# Substitutions in a minibinder against putative odorant binding protein 2

The target is putative odorant binding protein 2, from Apocrita.

Target sequence: MSGQSLLLLALGIFLPHCLAGTRPSFVSDKMIATAASVVNACQMQTGVATADIESVRNGQWPDTMELKCYMYCLWEQFGLIDEKRELSLNGMLTFFQRIPAYRVEVEKAINECKALATGDTCEYAYTFNKCYAERSPRTYYLF

Starting minibinder: NPLDKLPPEIRKRFLRILFLFVFFGVSEEDFEEFKKEASTPEELELVEDYDEFMKFMRENGLI

The predicted pose of the binder on its target:
Amino acid sequence: MSGQSLLLLALGIFLPHCLAGTRPSFVSDKMIATAASVVNACQMQTGVATADIESVRNGQWPDTMELKCYMYCLWEQFGLIDEKRELSLNGMLTFFQRIPAYRVEVEKAINECKALATGDTCEYAYTFNKCYAERSPRTYYLF
Amino acid sequence: NPLDKLPPEIRKRFLRILFLFVFFGVSEEDFEEFKKEASTPEELELVEDYDEFMKFMRENGLI
């Protein structure tokens, strides 16, 4: 009697590929398409390679200026840079404070990463996003 | 893109809502839960922005 049939390890099969694209199943295709025009403008403006964006979705963080400036461009385009040219996450903090499932995790990640992130504009966006993704991976996605 | 036709300040407010949906994976159910608890002026402003964004998206066939 062979126990090997019970040990057919589908580790690679049971591990979901880190295909973060399945995460927004509750986001309509039209809502994603609406965001895509903004996202595509940032990709064109910075020259970031699609492969670098996909690497971030898979937990890799290419150290390229194009990717860093892409992240900052997204912040600018989505209205996250205030009149003092600083990152403003007050709307996100306001939202997540009332969502019990995420409240502590998101607030902690934002506060820690604001304290730890360094650099100017593009570099700051990269270091903040990397810090945040490490602390709250289930609430981070890069388009 | 219908967003491009909006006054700049309204477009910015709507893009902040879209950011929560797309980048943070926030669901419509999460927003409905938020609305139940919202009480401060900042929270009520976010509720208004969400409601106007969803109305805009429906009127333009984007959801």

All structures and binding effects described here are computed, not measured.

## Design 1: F19Y and S39E

In the starting binder, Phe19 in helix 1 lies against the target's Phe78, Leu80 and Met92, and loop residue Ser39 hydrogen-bonds to the target's Arg98. What do F19Y and S39E do to complex formation?

Prediction: Complex formation is favoured, and this design becomes the running best. Tyr19 keeps the same hydrophobic partners, while Glu39 forms a salt bridge with Arg98. The added charge pairing is a plausible reason, though either substitution could be responsible.

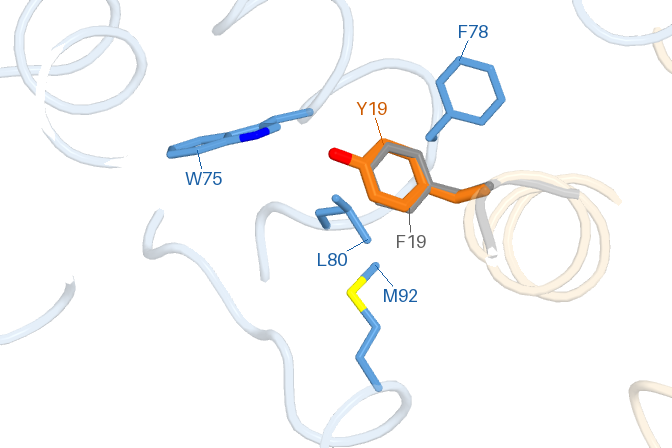
F19Y, with the old side chain in grey, the new one in orange, and the target's Trp75, Phe78, Leu80 and Met92 in blue. In every panel, a dashed line is a polar contact in that particular model; only those that persist from model to model count as bonds in the text.

## Design 2: R11E and F23Y

In binder helix 1, Arg11 grazes the target's Val38. Phe23 rests against the target's Leu74, Phe78 and Phe143 and makes a backbone hydrogen bond with its Tyr141. Would R11E and F23Y be worth keeping?

Prediction: No, binding declines. Glu11 finds no steady partner. Tyr23 meets the target's Phe78, Tyr141, Leu142 and Phe143, but loses Leu74 and the backbone bond. The hydroxyl may unsettle the ring's fit, although the charge reversal could also matter.

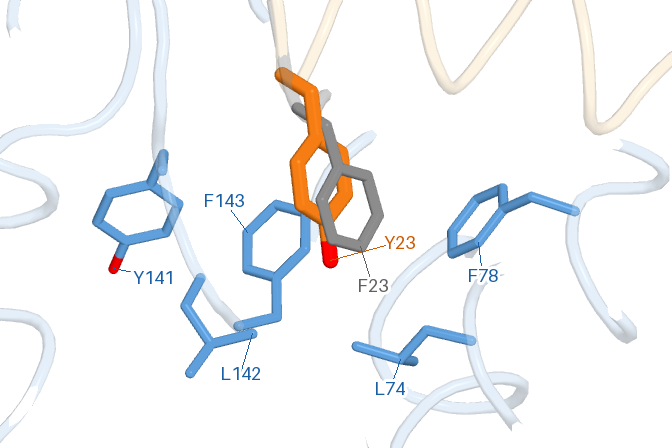
F23Y beside the target's Leu74, Phe78, Tyr141, Leu142 and Phe143.

## Design 3: L20A and F23L

Binder Leu20, in helix 1, touches the target's Met92 and Phe95, while Phe23 sits among its Leu74, Phe78 and Phe143. Do L20A and F23L favour binding or disfavour it?

Prediction: They strongly disfavour it. Ala20 reaches only Met92, and Leu23 only the target's Tyr140. Both side chains are smaller, so they probably leave hydrophobic surface uncovered.

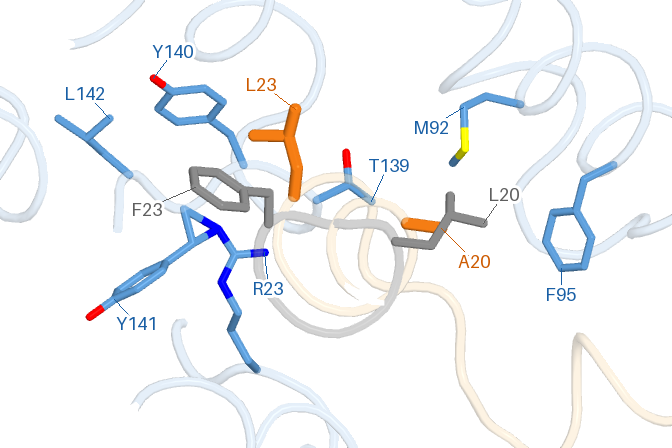
L20A and F23L, with target residues including Met92, Phe95 and Tyr140.

## Design 4: E37L and E43I

Binder Glu37, in helix 2, leans on the target's Arg98. Glu43, in helix 3, forms a salt bridge with that arginine and touches the target's Thr94. Does the E37L and E43I variant hold onto the target as well as the running best?

Prediction: No, it holds on far less well. The complex cannot be modelled with confidence, so the new contacts are unknown. Hydrophobic side chains cannot balance the charge of Arg98, which may explain the loss.

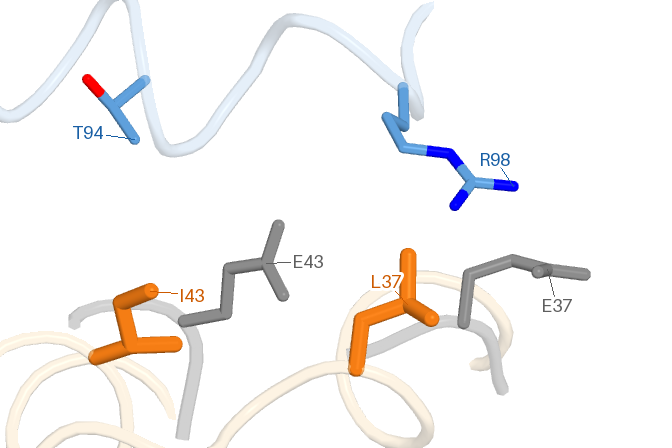
E37L and E43I, with the target's Thr94 and Arg98.

## Design 5: L15F and E42P

Binder Leu15, in helix 1, contacts the target's Phe78, and Glu42, in helix 3, just brushes its Thr94. How do L15F and E42P affect complex formation?

Prediction: It is strongly disfavoured. Phe15 keeps Phe78 and adds the target's Val38, while Pro42 still brushes Thr94. Binder Leu18, however, loses the target's Thr34. The larger ring may nudge helix 1, or proline, which lacks a backbone NH, may disturb helix 3.

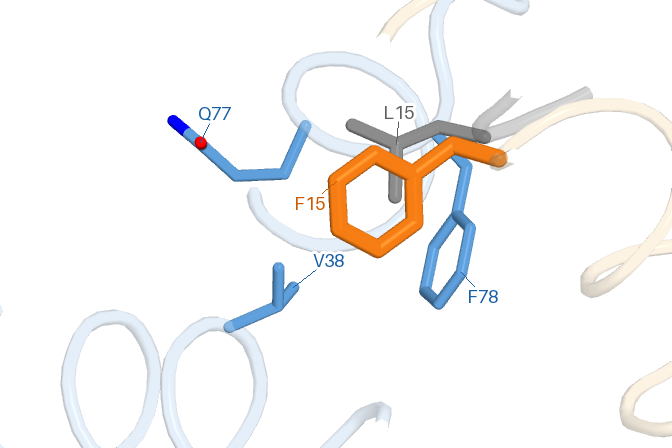
L15F near the target's Val38, Gln77 and Phe78.

## Design 6: L3I and L20M

Leu3, in the binder's opening loop, lies on the target's Thr34, and binder Leu20 lies on the target's Met92 and Phe95. If L3I and L20M were adopted, would they help binding?

Prediction: Yes, binding improves greatly, giving a new running best. Ile3 and Met20 keep the same partners. Elsewhere, binder Leu15 gains the target's Val38, Leu18 gains its Phe143, and Asn1 bonds to the backbone of its Ala33. Flexible methionine may let helix 1 settle more snugly, but its effect cannot be separated from that of Ile3.

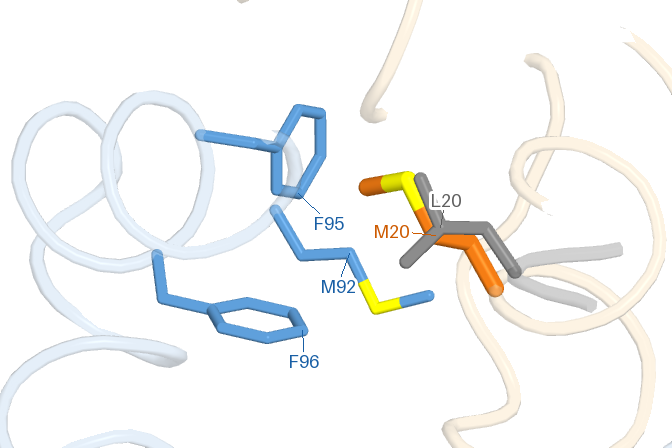
L20M with the target's Met92, Phe95 and Phe96.

## Design 7: L62E

Leu62, in the binder's C-terminal loop, only skims the target's Ser28, Lys30, Met31 and Thr34. Is L62E favourable or unfavourable for binding?

Prediction: It is strongly unfavourable. Glu62 stays loosely near Lys30 and Thr34 without forming a salt bridge. Binder Tyr19 loses the target's Met92 and Phe143, and Phe21 loses its Phe26. Leucine's faint contacts hardly explain so large an effect; it may help support the binder's own fold.

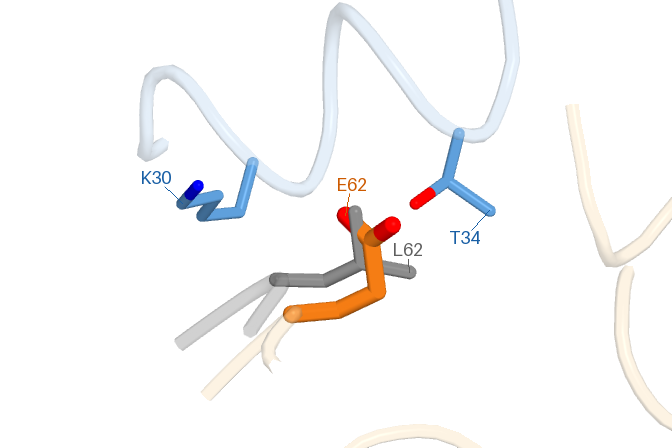
L62E near the target's Lys30 and Thr34.

## Design 8: E42N

Binder Glu42 sits in helix 3 at the edge of the interface, in slight contact with the target's Thr94. Does the E42N variant grip the target as well as before?

Prediction: Yes, and even better, so it becomes the running best. Asn42 touches Thr94 just as lightly, and the contacts do not explain the gain. Removing a negative charge might ease repulsion among the binder's nearby glutamates.

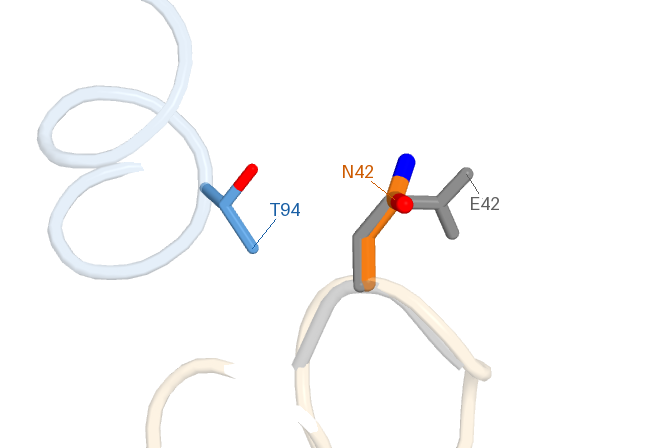
E42N beside the target's Thr94.

## Design 9: N1P and Y19F

Binder Asn1 hydrogen-bonds to the backbone of the target's Ala33 and Thr34. Tyr19 nestles against the target's Phe78, Leu80, Met92 and Phe143. What happens to complex formation with N1P and Y19F?

Prediction: It is disfavoured. Pro1 loses the hydrogen bonds and only grazes the target, while Phe19 keeps its partners except Phe143. Either loss could account for the decline, so this reversal does not isolate the value of tyrosine.

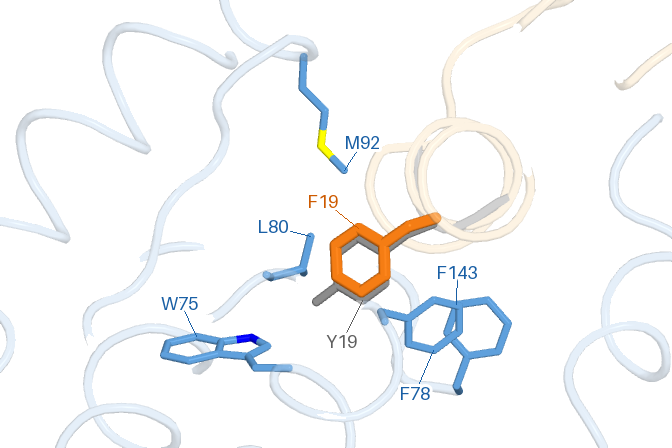
Y19F among the target's Trp75, Phe78, Leu80, Met92 and Phe143.

## Design 10: F34I and L62E

Binder Phe34, in helix 2, covers the target's Thr94, Phe95 and Arg98, while Leu62 skims the region around its Lys30. Would F34I and L62E together be worth adopting?

Prediction: No, binding declines sharply. Ile34 keeps Phe95 and gains the target's Ile99, but lets go of Thr94 and Arg98. Glu62 makes a backbone hydrogen bond to Lys30. Since L62E alone already causes a large predicted loss, this design says little about F34I.

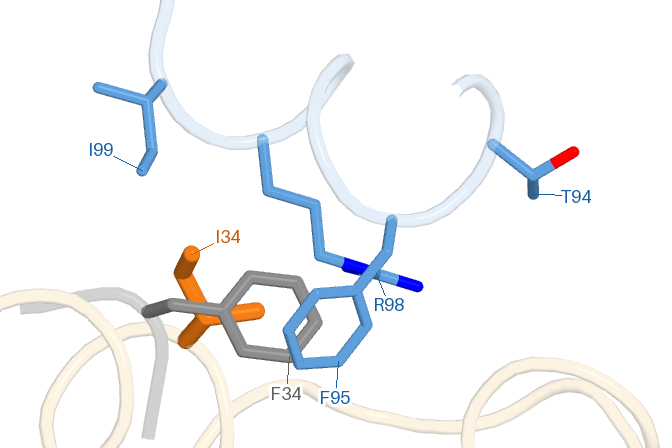
F34I with the target's Thr94, Phe95, Arg98 and Ile99.

## Design 11: F31K

Binder Phe31, in helix 2, rests against the target's Phe95. Does F31K favour or disfavour binding?

Prediction: It strongly disfavours it. Lys31 makes no steady contact with the target, and binder Leu18, Phe23 and Ser27 also lose contacts. Binder Met20, Val26, Phe34 and Leu46 gather around the same target ring, so lysine probably brings an unwelcome charge into a hydrophobic cluster.

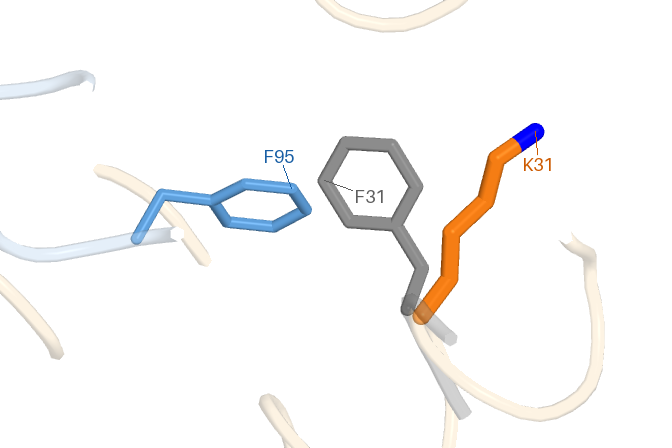
F31K beside the target's Phe95.

## Design 12: L18A

Binder Leu18, in helix 1, fits against the target's Met31, Thr34, Ala35 and Phe143. Does the L18A variant stay on the target as firmly as the running best?

Prediction: No, it holds much less firmly. Ala18 has no steady partner, and new contacts made by binder Phe23 do not compensate. Alanine suits a helix well, so the likely cost is the space left where leucine used to be.

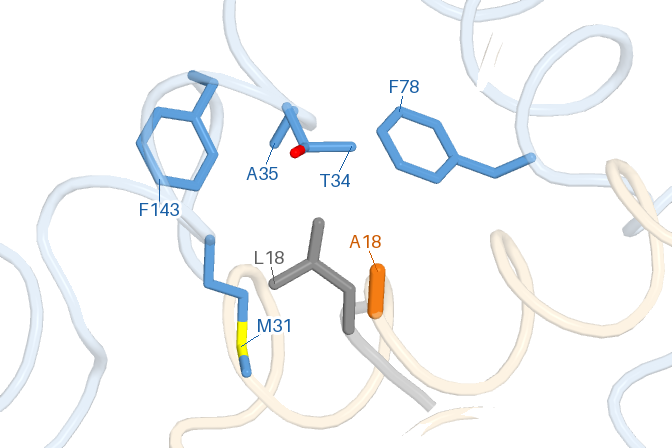
L18A with the target's Met31, Thr34, Ala35, Phe78 and Phe143.

## Design 13: F23M

In the running best, binder Phe23 now lies against the target's Asn129, Tyr132 and Tyr140. What is the effect of F23M on complex formation?

Prediction: Complex formation is disfavoured. Met23 keeps only Tyr140, and binder Tyr19 trades its contact with the target's Phe143 for a hydrogen bond to its Trp75. Hydrophobicity alone seems insufficient here: a flat, unsubstituted ring probably fits these aromatic surroundings better.

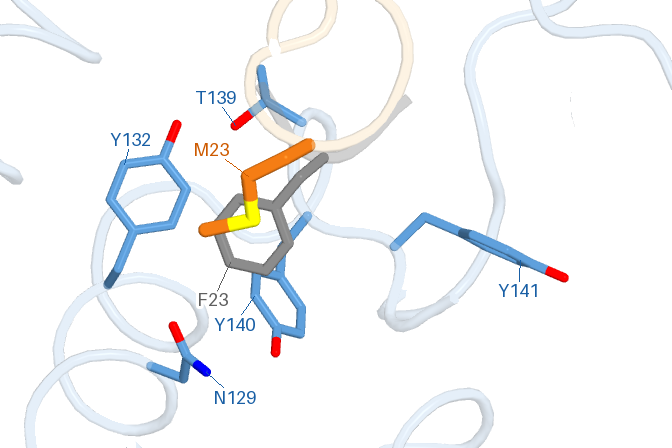
F23M with target residues including Asn129, Tyr132 and Tyr140.

## Design 14: E33D and F34I

In binder helix 2, Glu33 just reaches the target's Ile99, and Phe34 spans its Thr94, Phe95 and Arg98. If E33D and F34I were made, would they be worth keeping?

Prediction: No, binding falls steeply. Asp33 has no steady target contact, and Ile34 gains Ile99 but loses Thr94. Binder Asp30 also loses its hydrogen bond to the target's Tyr102. Losing the ring may matter, as may the weaker helix preferences of both new residues.

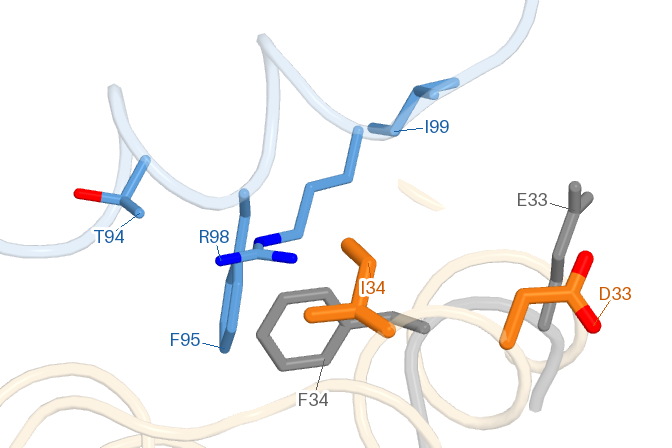
E33D and F34I with the target's Thr94, Phe95, Arg98 and Ile99.

## Design 15: L15P and E37W

Binder Leu15 now contacts the target's Val38 and Phe78, and Glu37 lies along its Arg98. Do L15P and E37W work for binding or against it?

Prediction: They work strongly against it. Pro15 only skims the target's Gln77, Phe78 and Gly79, and binder Lys12 and Leu18 lose contacts too. Trp37 stays against Arg98 and adds a backbone hydrogen bond to it. Proline within helix 1 is the likelier cause, though it is not tested alone.

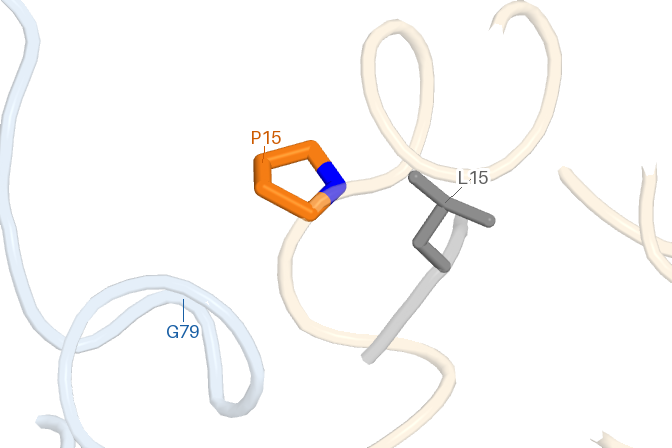
L15P near the target's Gly79, with the old binder laid onto the new pose.

## Design 16: F21I and V26A

Binder Phe21, in helix 1, touches the target's Phe26 and Met31. Val26, in the following binder loop, touches the target's Phe95 and Phe96. Does the F21I and V26A variant hold on as well as before?

Prediction: No, its hold is far weaker. Ile21 keeps the same partners, but Ala26 loses Phe96. The binder shifts on the target, and its Asn1 and Asp4 lose hydrogen bonds. The smaller side chains may no longer brace it in position.

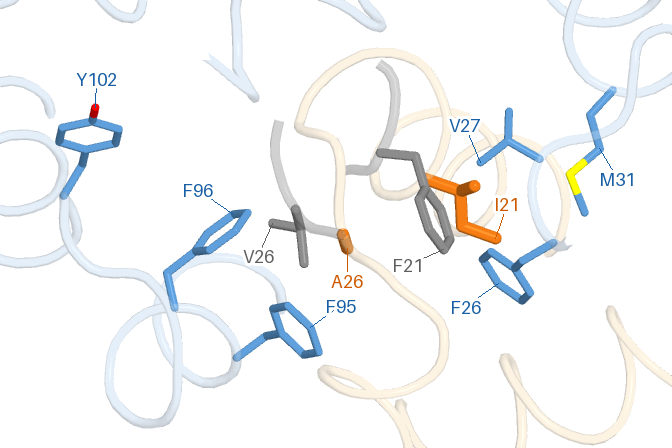
F21I and V26A with target residues including Phe26, Met31, Phe95 and Phe96.

## Design 17: F23E and E43Q

Binder Phe23 contacts the target's Asn129, Tyr132 and Tyr140, while Glu43 touches its Thr94 and forms a salt bridge with its Arg98. How does complex formation respond to F23E and E43Q?

Prediction: It is strongly disfavoured. Glu23 moves to the target's Tyr141 and Leu142. Gln43 keeps Thr94 but loses the salt bridge, although binder Glu37 forms one instead. Placing a charge in a largely hydrophobic site is probably costly, and neutralising position 43 may add to the loss.

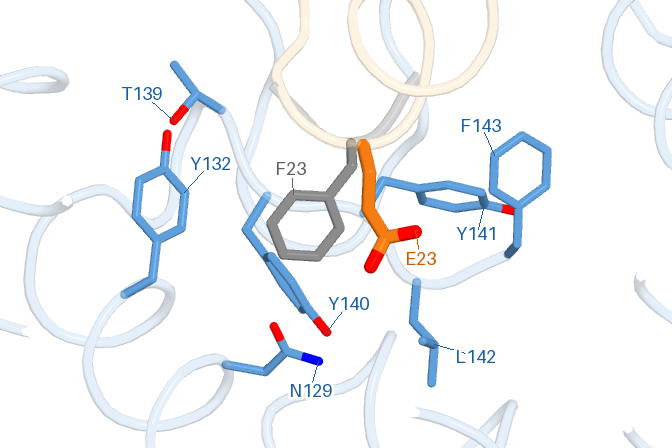
F23E with target residues including Asn129, Tyr132, Tyr140, Tyr141 and Leu142.

## Design 18: E33M

Binder Glu33, in helix 2, makes only glancing contact with the target's Ile99. Would E33M be worth keeping for binding purposes?

Prediction: Not especially; binding barely changes, and the running best stands. Met33 does settle against Ile99, but an extra hydrophobic contact at this peripheral position seems to add little.

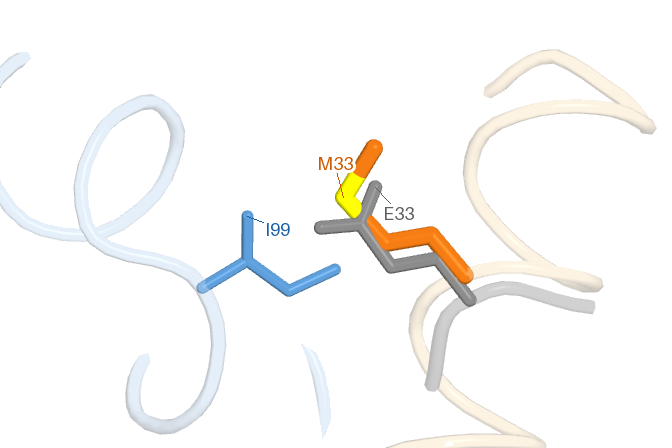
E33M beside the target's Ile99.

## The best design

Design 8 is the best overall, with far better predicted binding than the start and a confidently modelled interface. It carries L3I, F19Y, L20M, S39E and E42N.

Final sequence: NPIDKLPPEIRKRFLRILYMFVFFGVSEEDFEEFKKEAETPNELELVEDYDEFMKFMRENGLI

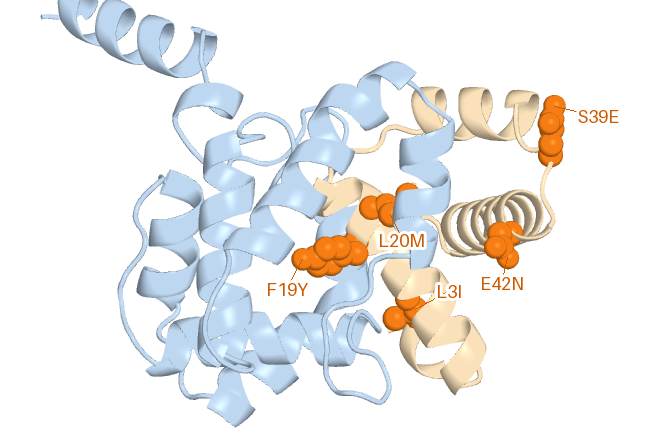
The whole final complex, with the target in pale blue, the binder in pale orange, and side chains that differ from the start as orange spheres.

## What this target wants from a binder

The predictions favour a broad hydrophobic face on binder helix 1. Leu18 fills the space by the target's Met31 and Ala35, and Phe23 meets its Tyr132 and Tyr140; replacing either alone weakens predicted binding. Leu15, Tyr19, Met20, Phe21, Val22 and Phe24 complete that face, although none is tested alone.

The target's Phe95 appears to want hydrophobic cover, supplied by binder Met20, Val26, Phe31, Phe34 and Leu46, with the clearest evidence for Phe31. Its Arg98 is best served in these models by acidic partners, the binder's Glu39 and Glu43, with Glu37 alongside. At the edges, the predictions favour keeping binder Leu62 and choosing asparagine over glutamate at position 42, while position 33 accepts glutamate or methionine.

The changes to avoid, on these predictions, are shrinking the central hydrophobic side chains, placing charges among them or at position 62, and stripping the acids from around the target's Arg98. Both designs that put proline in a helix also fare poorly, though each carries a second substitution.